Side-chain changes in a minibinder directed at a Sphaerochaeta cupin

The target is a cupin domain-containing protein from Sphaerochaeta, shown as a sequence that may cover only one domain: MNKLNYDDTTEITMAPGVSRRVLSHTPELMLVEVTFASGAIVPVHSHPHQQISYIKAGRFSFTNKGESEEAGPGDSLAFASNVEHGVSCLEDGVVLDCFTPAREDFL

The starting design is a minibinder of 93 residues: GNPGIYFEKAGDAVVVQVPKKYVDEDFDYDPDEILDYEEFLEVLEYLPDDIAEDILEELKEDYGVTEDATFVAWISDGIGAKPKLYIIVRNKQ

The two are predicted to dock like this:
């Protein structure tokens, strides 16, 4: 068991009003905490890593294939490899992203 | 044309993505810095002239961006698979 203490994680700014913290990970799995201020945007993008996003707090609009859906606490979304997606924060919040394989570009 | 440059509307903002290969290595803006129009023109000097002109023209003509807008520009590593220059534009309203 390899426990990571939250206070030992590093906050990295991704975009205006958006920061991430890489949490526990293995080569095959990575958990990331993403913190958003209201109005913040993660632009539409893609990556080969599969992703699950879990809404811990706040309210968000997720865009996929030109369609948008709102998500709030307790909701989750799955994105297959190389699927384009983007996120707009509607209310200050936190999203937990799980990637497989790990986002080595975050390390 | 200049492939790889993308525009999108995200709520009340316009987002521009520019491949990092077009961006001068001395680019030194960060996501916490909110820029006015004249400061944004300085950001465009880090791009080839034709790309800078095309971006500015499209923002004005296709997205209604005015000189009252605010801008944030930064190079991000860790949104998509590759680093890019991102620009977020918000009209003042």
């Amino acid at each position: 068991m390899n426990k990571l203490n939250y206070d030992d994680t590093t906050e990295i700014t991704m975009a205006p009003g958006v920061s991430r913290r890489v949490l526990s990970h293995t080569p095959e799995l990575m958990l990331v905490e993403v913190t958003f201020a209201s109005g913040a945007i993660v632009p539409v993008h893609s990556h080969p890593h599969q992703q699950i996003s879990y809404i811990k707090a706040g309210r968000f609009s997720f865009t996929n294939k030109g369609e948008s859906e709102e998500a709030g606490p307790g909701d989750s979304l799955a994105f297959a490899s190389n699927v384009e997606h983007g996120v707009s924060c509607l209310e200050d919040g936190v999203v937990l992203d799980c990637f497989t394989p790990a986002r080595e570009d975050f390390l | 044309g200049n492939p790889g440059i993308y525009f999108e509307k995200a709520g009340d903002a316009v987002v521009v993505q520019v491949p990092k290969k077009y961006v001068d290595e001395d680019f030194d803006y960060d996501p916490d810095e909110i820029l006015d129009y004249e400061e944004f023109l300085e950001v465009l000097e880090y791009l080839p002239d034709d790309i800078a002109e095309d971006i500015l023209e499209e923002l004005k003509e296709d997205y209604g961006v005015t000189e009252d807008a605010t801008f944030v520009a930064w190079i991000s590593d860790g949104i998509g698979a590759k680093p890019k220059l991102y620009i977020i534009v918000r009209n003042k309203q």

All structures and effects described here come from computational prediction, and none has been confirmed by experiment.

The first variant changes the binder by E8G+I79F. E8 lies against target V44 and hydrogen-bonds to its backbone, while I79 rests on target H45 and bonds through its own backbone to H45 and R103. The variant is a much poorer predicted binder than the starting design, which remains the parent. G8 loses the V44 contacts, and although F79 reaches target M14, V42 and P43, binder A81 lets go of target S46 and H47. The extra aromatic surface probably cannot offset these losses.

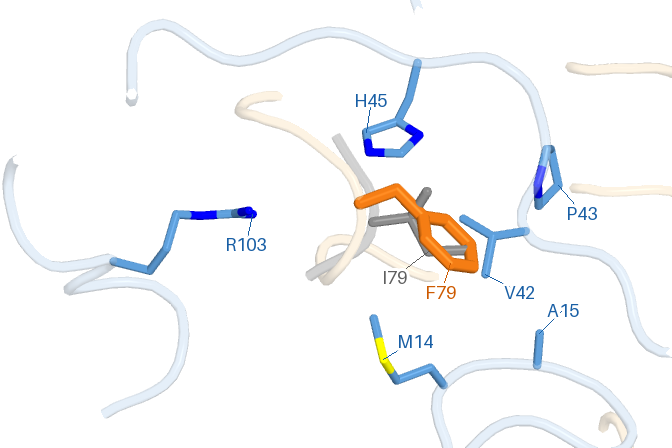
I79F beside target M14, V42, P43, H45 and R103, with the old side chain in gray, the new one in orange and the target in blue. Dashes in these pictures mark polar contacts in a single prediction; the discussion ignores those that don't recur across predictions.

In A13G+G80N+Y86F+R90Q, A13 grazes target I41, the G80 backbone bonds to target R103, Y86 covers target P43 and R90 bonds to the backbone of target G39. Predicted binding is much poorer. No reliable complex emerges, so the four changes cannot be told apart.

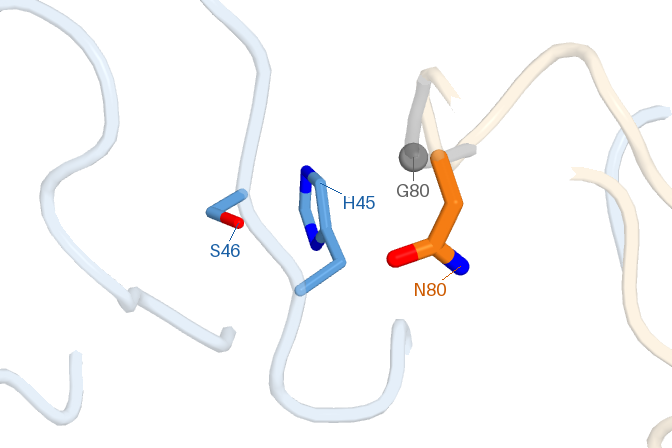
G80N with target H45 and S46.

Q17Y+I88V replaces a glutamine bonded to the backbone of target V44 and an isoleucine lying on target P16. This too is a much poorer predicted binder, and its placement is uncertain. Tyrosine may be unable to reproduce the glutamine's bond, and valine offers the proline less surface.

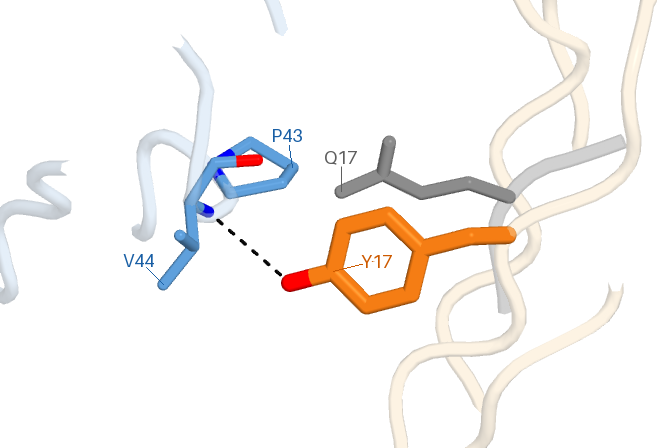
Q17Y with target P43 and V44.

E8L+R90Y exchanges two charged residues that bond to the target backbone, at V44 and G39 respectively. The result is a much poorer predicted binder. L8 still lies against V44 but cannot hydrogen-bond through its side chain, and Y90 only brushes target P16. The two missing bonds are a likely cause.

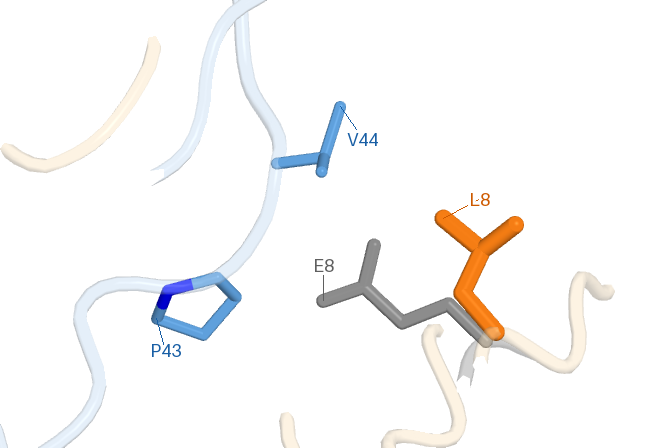
E8L with target P43 and V44.

F7Y+E8N+I79F+A81D alters F7, which has no stable target contact, along with E8 at target V44, I79 at target H45 and R103, and A81, which pairs backbones with target S46 and touches H47. It is a poorer predicted binder. The shorter N8 hardly reaches V44, F79 spreads over target M14, V42, P43 and H45, and D81 meets H45 in place of S46 and H47. Loosening at both V44 and S46 may be responsible.

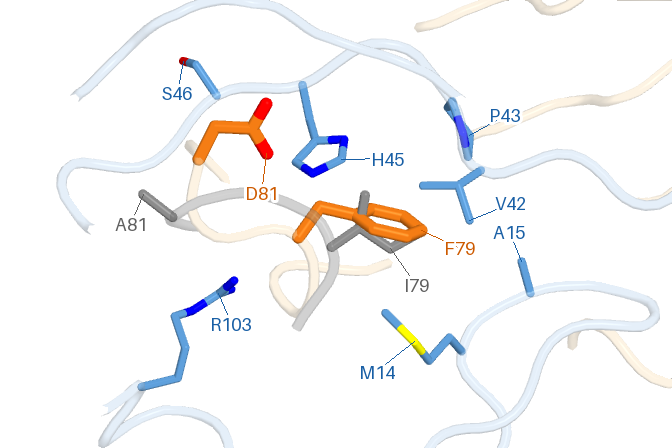
I79F and A81D with target M14, V42, P43, H45, S46 and R103.

E8N+W74S+I79L+R90Q involves the partners of target V44, H45 and G39, together with W74, which covers target A15 and P16 and bonds to the M14 backbone. The variant is a much poorer predicted binder and cannot be placed with confidence. Removing the indole plausibly leaves a gap, though any of the changes could contribute.

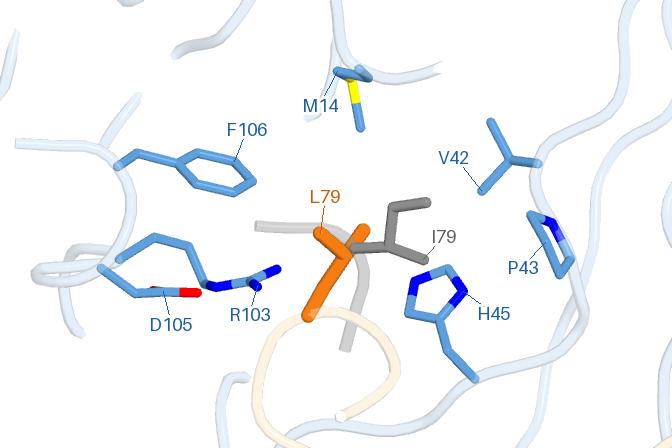
I79L with target M14, V42, P43, H45 and R103.

G11N+G78S adds side chains to two loop glycines. G11 has no stable target contact, and G78 sits loosely near target M14, R20, R103, D105 and F106. This variant is a better predicted binder and becomes the parent. S78 hydrogen-bonds to R20, lies against F106 and makes a backbone bond to R103, as binder G80 gives up its own. N11 only skims the target around G39 and S88, and binder A81 loses touch with target H47. The small polar serine seems the likelier source of the gain, although neither change is tested alone.

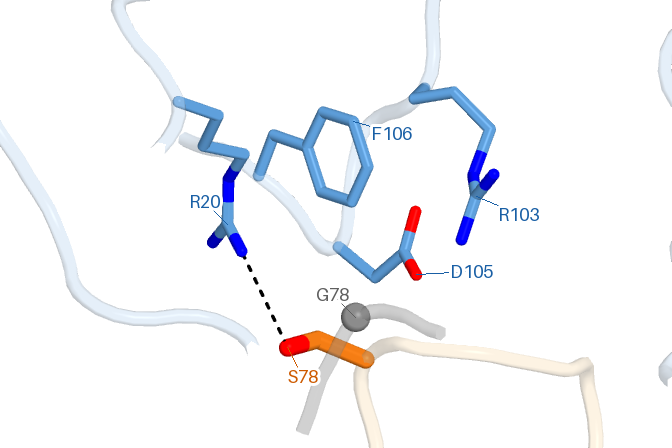
G78S with target R20, R103, D105 and F106.

A10L+I88A enlarges the alanine that meets target I41 and shortens the isoleucine on target P16. Against the new parent, it is a much poorer predicted binder. The complex is too uncertain to interpret, but crowding at I41 and a cavity at P16 are both possible.

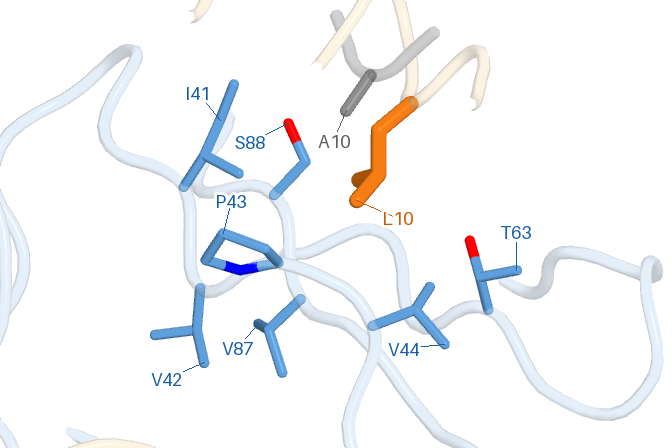
A10L with target I41, V42, P43 and V44.

E8D+Q17E+Y86H+I88V changes both residues that bond to the backbone of target V44, and those resting on target P43 and P16. Predicted binding is much poorer. D8 turns up at target I41 and S88, E17 scarcely touches V44, and V88 leaves P16, although H86 stays on P43. Binder Y6 takes up a bond to V44. The pattern suggests that the binder has slipped, perhaps because aspartate is short and glutamate lacks glutamine's hydrogen-bond donor.

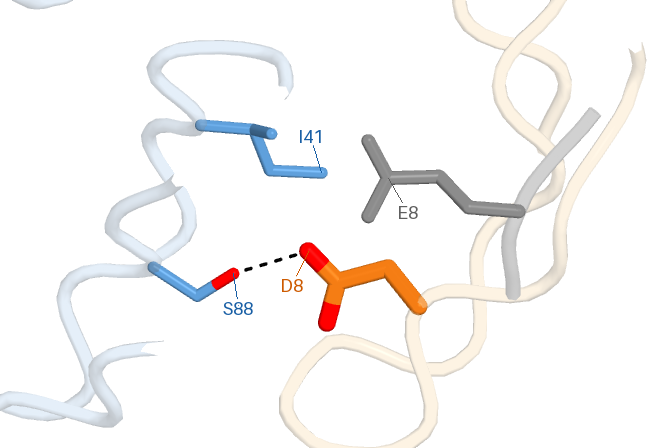
E8D with target I41 and S88, the old binder being overlaid on the new pose.

In D77E+S78V+Y86G+I88Q, D77 grazes target D105, S78 engages target R20, R103 and F106, and Y86 and I88 cover target P43 and P16. The variant is a much poorer predicted binder. E77 and G86 make no lasting contact, and V78 and Q88 only faint ones. Losing the serine's bonds along with nonpolar cover on both prolines probably explains the drop.

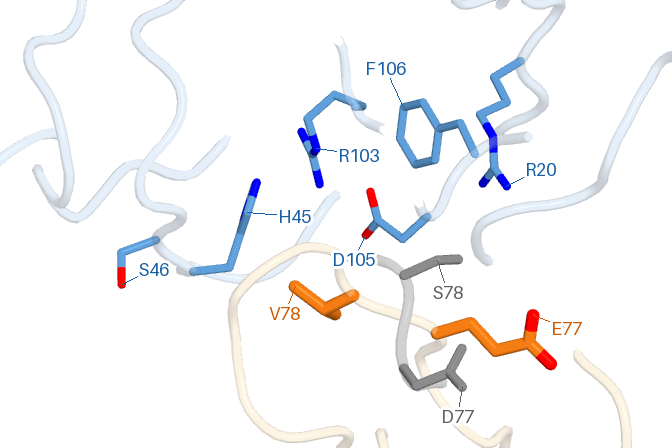
S78V and D77E with target R20, H45, R103, D105 and F106.

Y6W+P31I+W74F+I88V takes in Y6, which brushes target V44, and three residues around target P16, of which P31 also meets T13 and A15 and W74 bonds to M14. It is a poorer predicted binder. I31 and F74 preserve the nonpolar contacts, but phenylalanine lacks the indole NH for the M14 bond, V88 hardly reaches P16, and W6 has no stable partner. Keeping the patch hydrophobic may limit the damage.

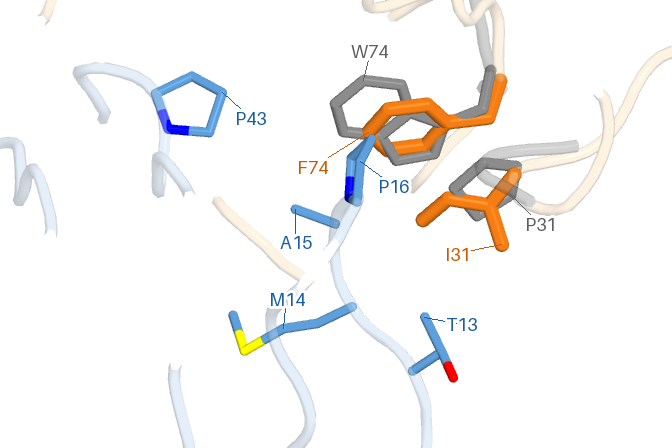
P31I and W74F with target T13, M14, A15, P16 and P43.

A13K+Q17N+A81R+I88L puts long cationic side chains in place of the alanines near target I41 and S46, shortens the glutamine bonded to target V44 and reshapes the isoleucine on target P16. A much poorer predicted binder results. With no dependable pose, the cause remains open.

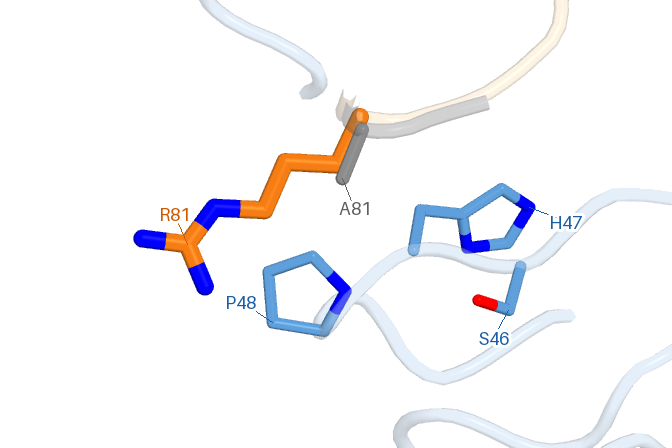
A81R with target S46, H47 and P48.

E8F+I88L again alters the partners of target V44 and P16, and is a much poorer predicted binder. F8 touches target V44 and T63 without a hydrogen bond, while L88 nearly loses P16. Leucine has the same volume as isoleucine, so branching may matter here as well as size.

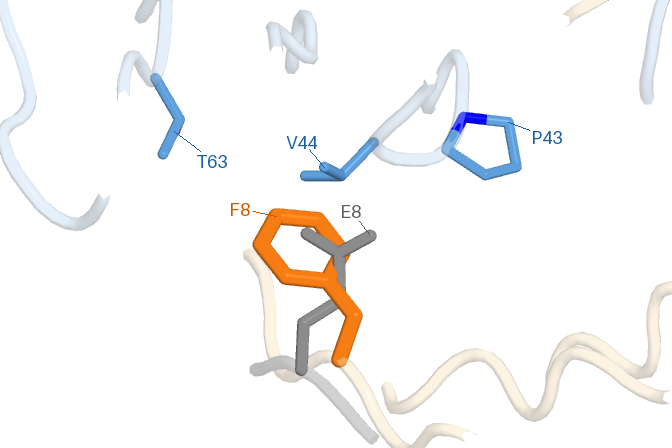
E8F with target P43, V44 and T63.

P31E+I79L+A81R+R90F changes the proline against target T13, A15 and P16, the loop residues bonded to target R103 and S46, and the arginine bonded to target G39. Predicted binding is again much poorer. E31 keeps the proline's contacts, but the L79 backbone bonds to target H45 instead of R103, R81 trades S46 for contact with target P48, and F90 only grazes G39. The disrupted hydrogen bonds are the likely cost.

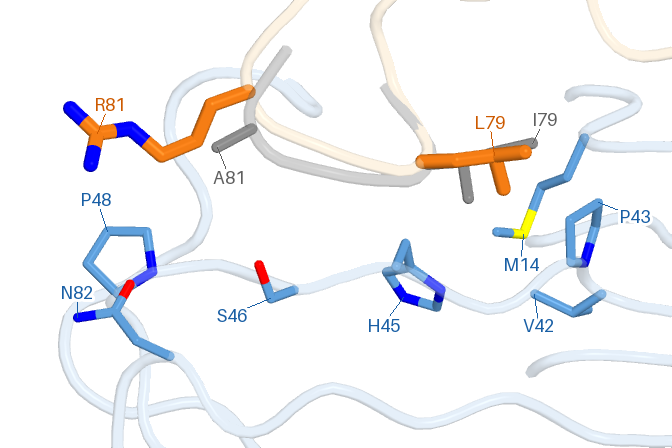
I79L and A81R with target P43, H45, S46 and P48.

E8W+W74Y+I79L+I88L substitutes the residues at target V44, at M14 to P16, at H45 and R103, and at P16, respectively. It is a much poorer predicted binder, with no trustworthy arrangement on the target. Even chemically similar replacements may be hard to accommodate when several come together.

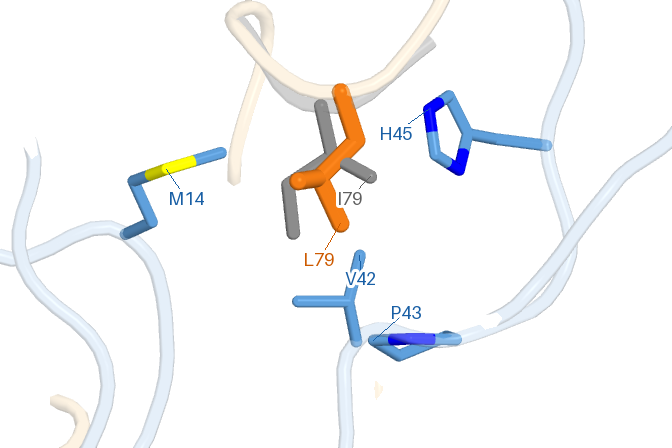
I79L with target M14, V42, P43 and H45.

E8Y+R90Y puts tyrosine in place of the residues bonded to the backbone at target V44 and G39. The variant is a poorer predicted binder. Y8 keeps both the contact and the bond with V44, whereas Y90 loses G39, which binder N11 picks up. These bonds may explain why the drop is milder than for E8L+R90Y, although the parents differ.

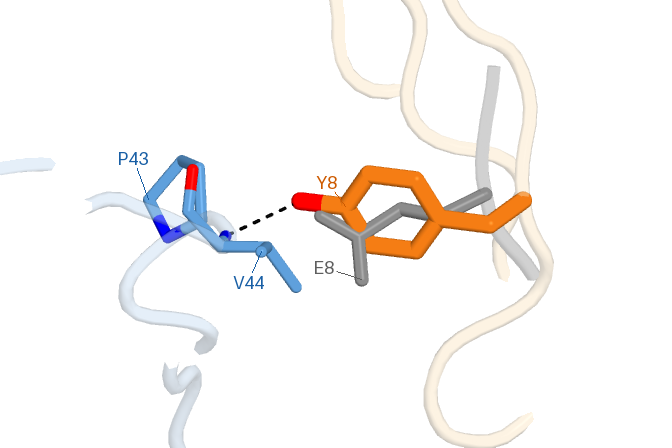
E8Y with target P43 and V44.

P31Y+V72L enlarges two residues that meet target P16, the first of which also touches T13 and A15. This is a much poorer predicted binder. Both still reach P16, but Y31 loses A15, binder W74 loses its bond to target M14, and binder S78 parts from target R20 and F106. The added bulk probably displaces neighbouring contacts.

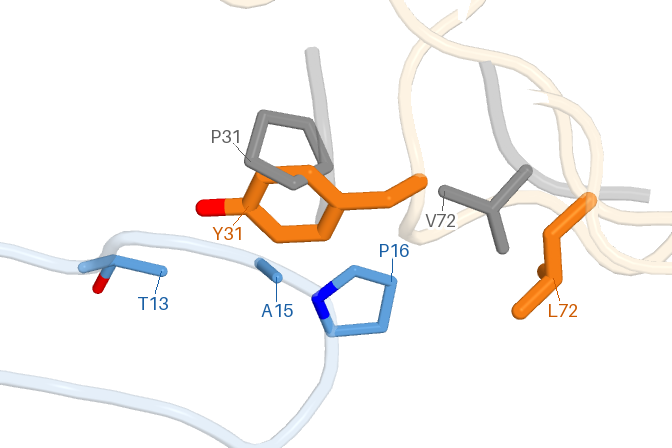
P31Y and V72L with target T13, A15 and P16.

I79L+I88M replaces two isoleucines, one at target H45 and R103 and the other on target P16. Predicted binding is much poorer. M88 keeps P16 and adds target I41, while L79 moves onto target M14 and P43 and switches its backbone bond from R103 to H45. That shift may matter, but the contacts do not clearly account for so large a loss.

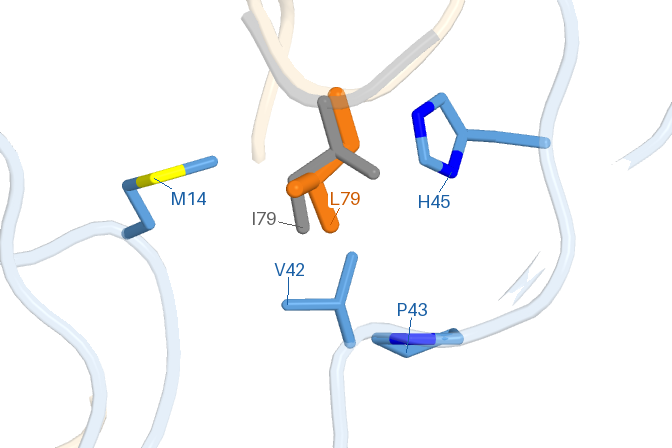
I79L with target M14, V42, P43 and H45.

G4R+L47I+A81D+K84R changes three residues without stable target contacts, together with A81, whose backbone pairs with target S46. The variant is a better predicted binder and becomes the parent. D81 retains the S46 bond and lies against target H47 and P48, while R4, I47 and R84 still have no stable partner. Aspartate may suit the neighbouring histidine, but it also appeared in a poorer variant, and indirect effects of the other changes cannot be excluded.

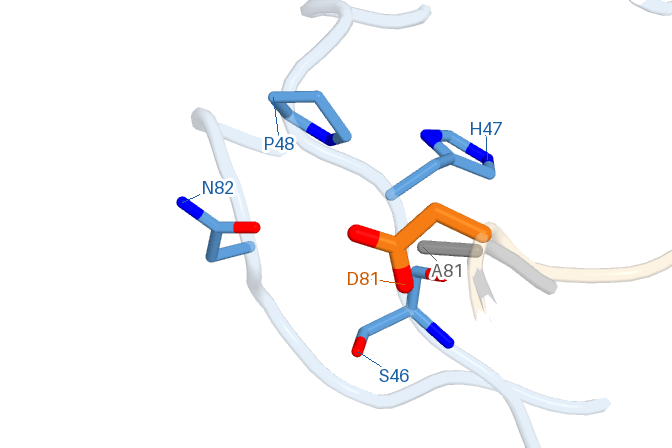
A81D with target S46, H47, P48 and N82.

This variant is the best overall, carrying G11N+G78S and G4R+L47I+A81D+K84R. It has a confidently modelled interface and is a much better predicted binder than the starting design. Its sequence is: GNPRIYFEKANDAVVVQVPKKYVDEDFDYDPDEILDYEEFLEVLEYIPDDIAEDILEELKEDYGVTEDATFVAWISDSIGDKPRLYIIVRNKQ

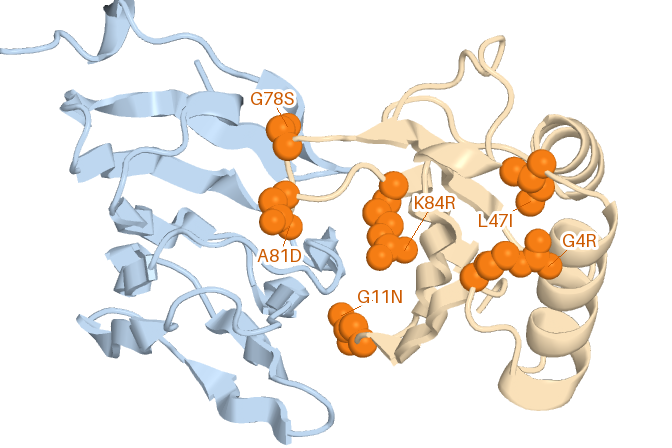
The final complex, with the target in pale blue, the binder in pale orange and the side chains that differ from the start as orange spheres.

The predictions favor a binder that fits closely over the target's nonpolar surface and hydrogen-bonds to its exposed backbone. Around target A15 and P16, they favor compact P31 and V72, branched I88 and a tryptophan at 74 that also bonds to target M14. Binder A10, V15 and Y86 cover target I41 and P43. Long polar side chains supply the other backbone bonds, E8 and Q17 to target V44 and R90 to target G39.

In the binder loop, the favored combination is serine at 78 against target R103 and F106, isoleucine at 79 on target H45, and aspartate at 81 beside target S46, H47 and P48. The serine's bond to target R20 is not evident in the final model, so it is a less certain feature.

The predictions disfavor trading hydrogen bonds for hydrophobic bulk, enlarging or trimming the residues around target P16, and replacing binder I79 or I88 even with close relatives. Because every variant combines changes, these preferences are inferences. Both gains in predicted binding come from leaving the central contacts in place while adding small polar side chains at their edge.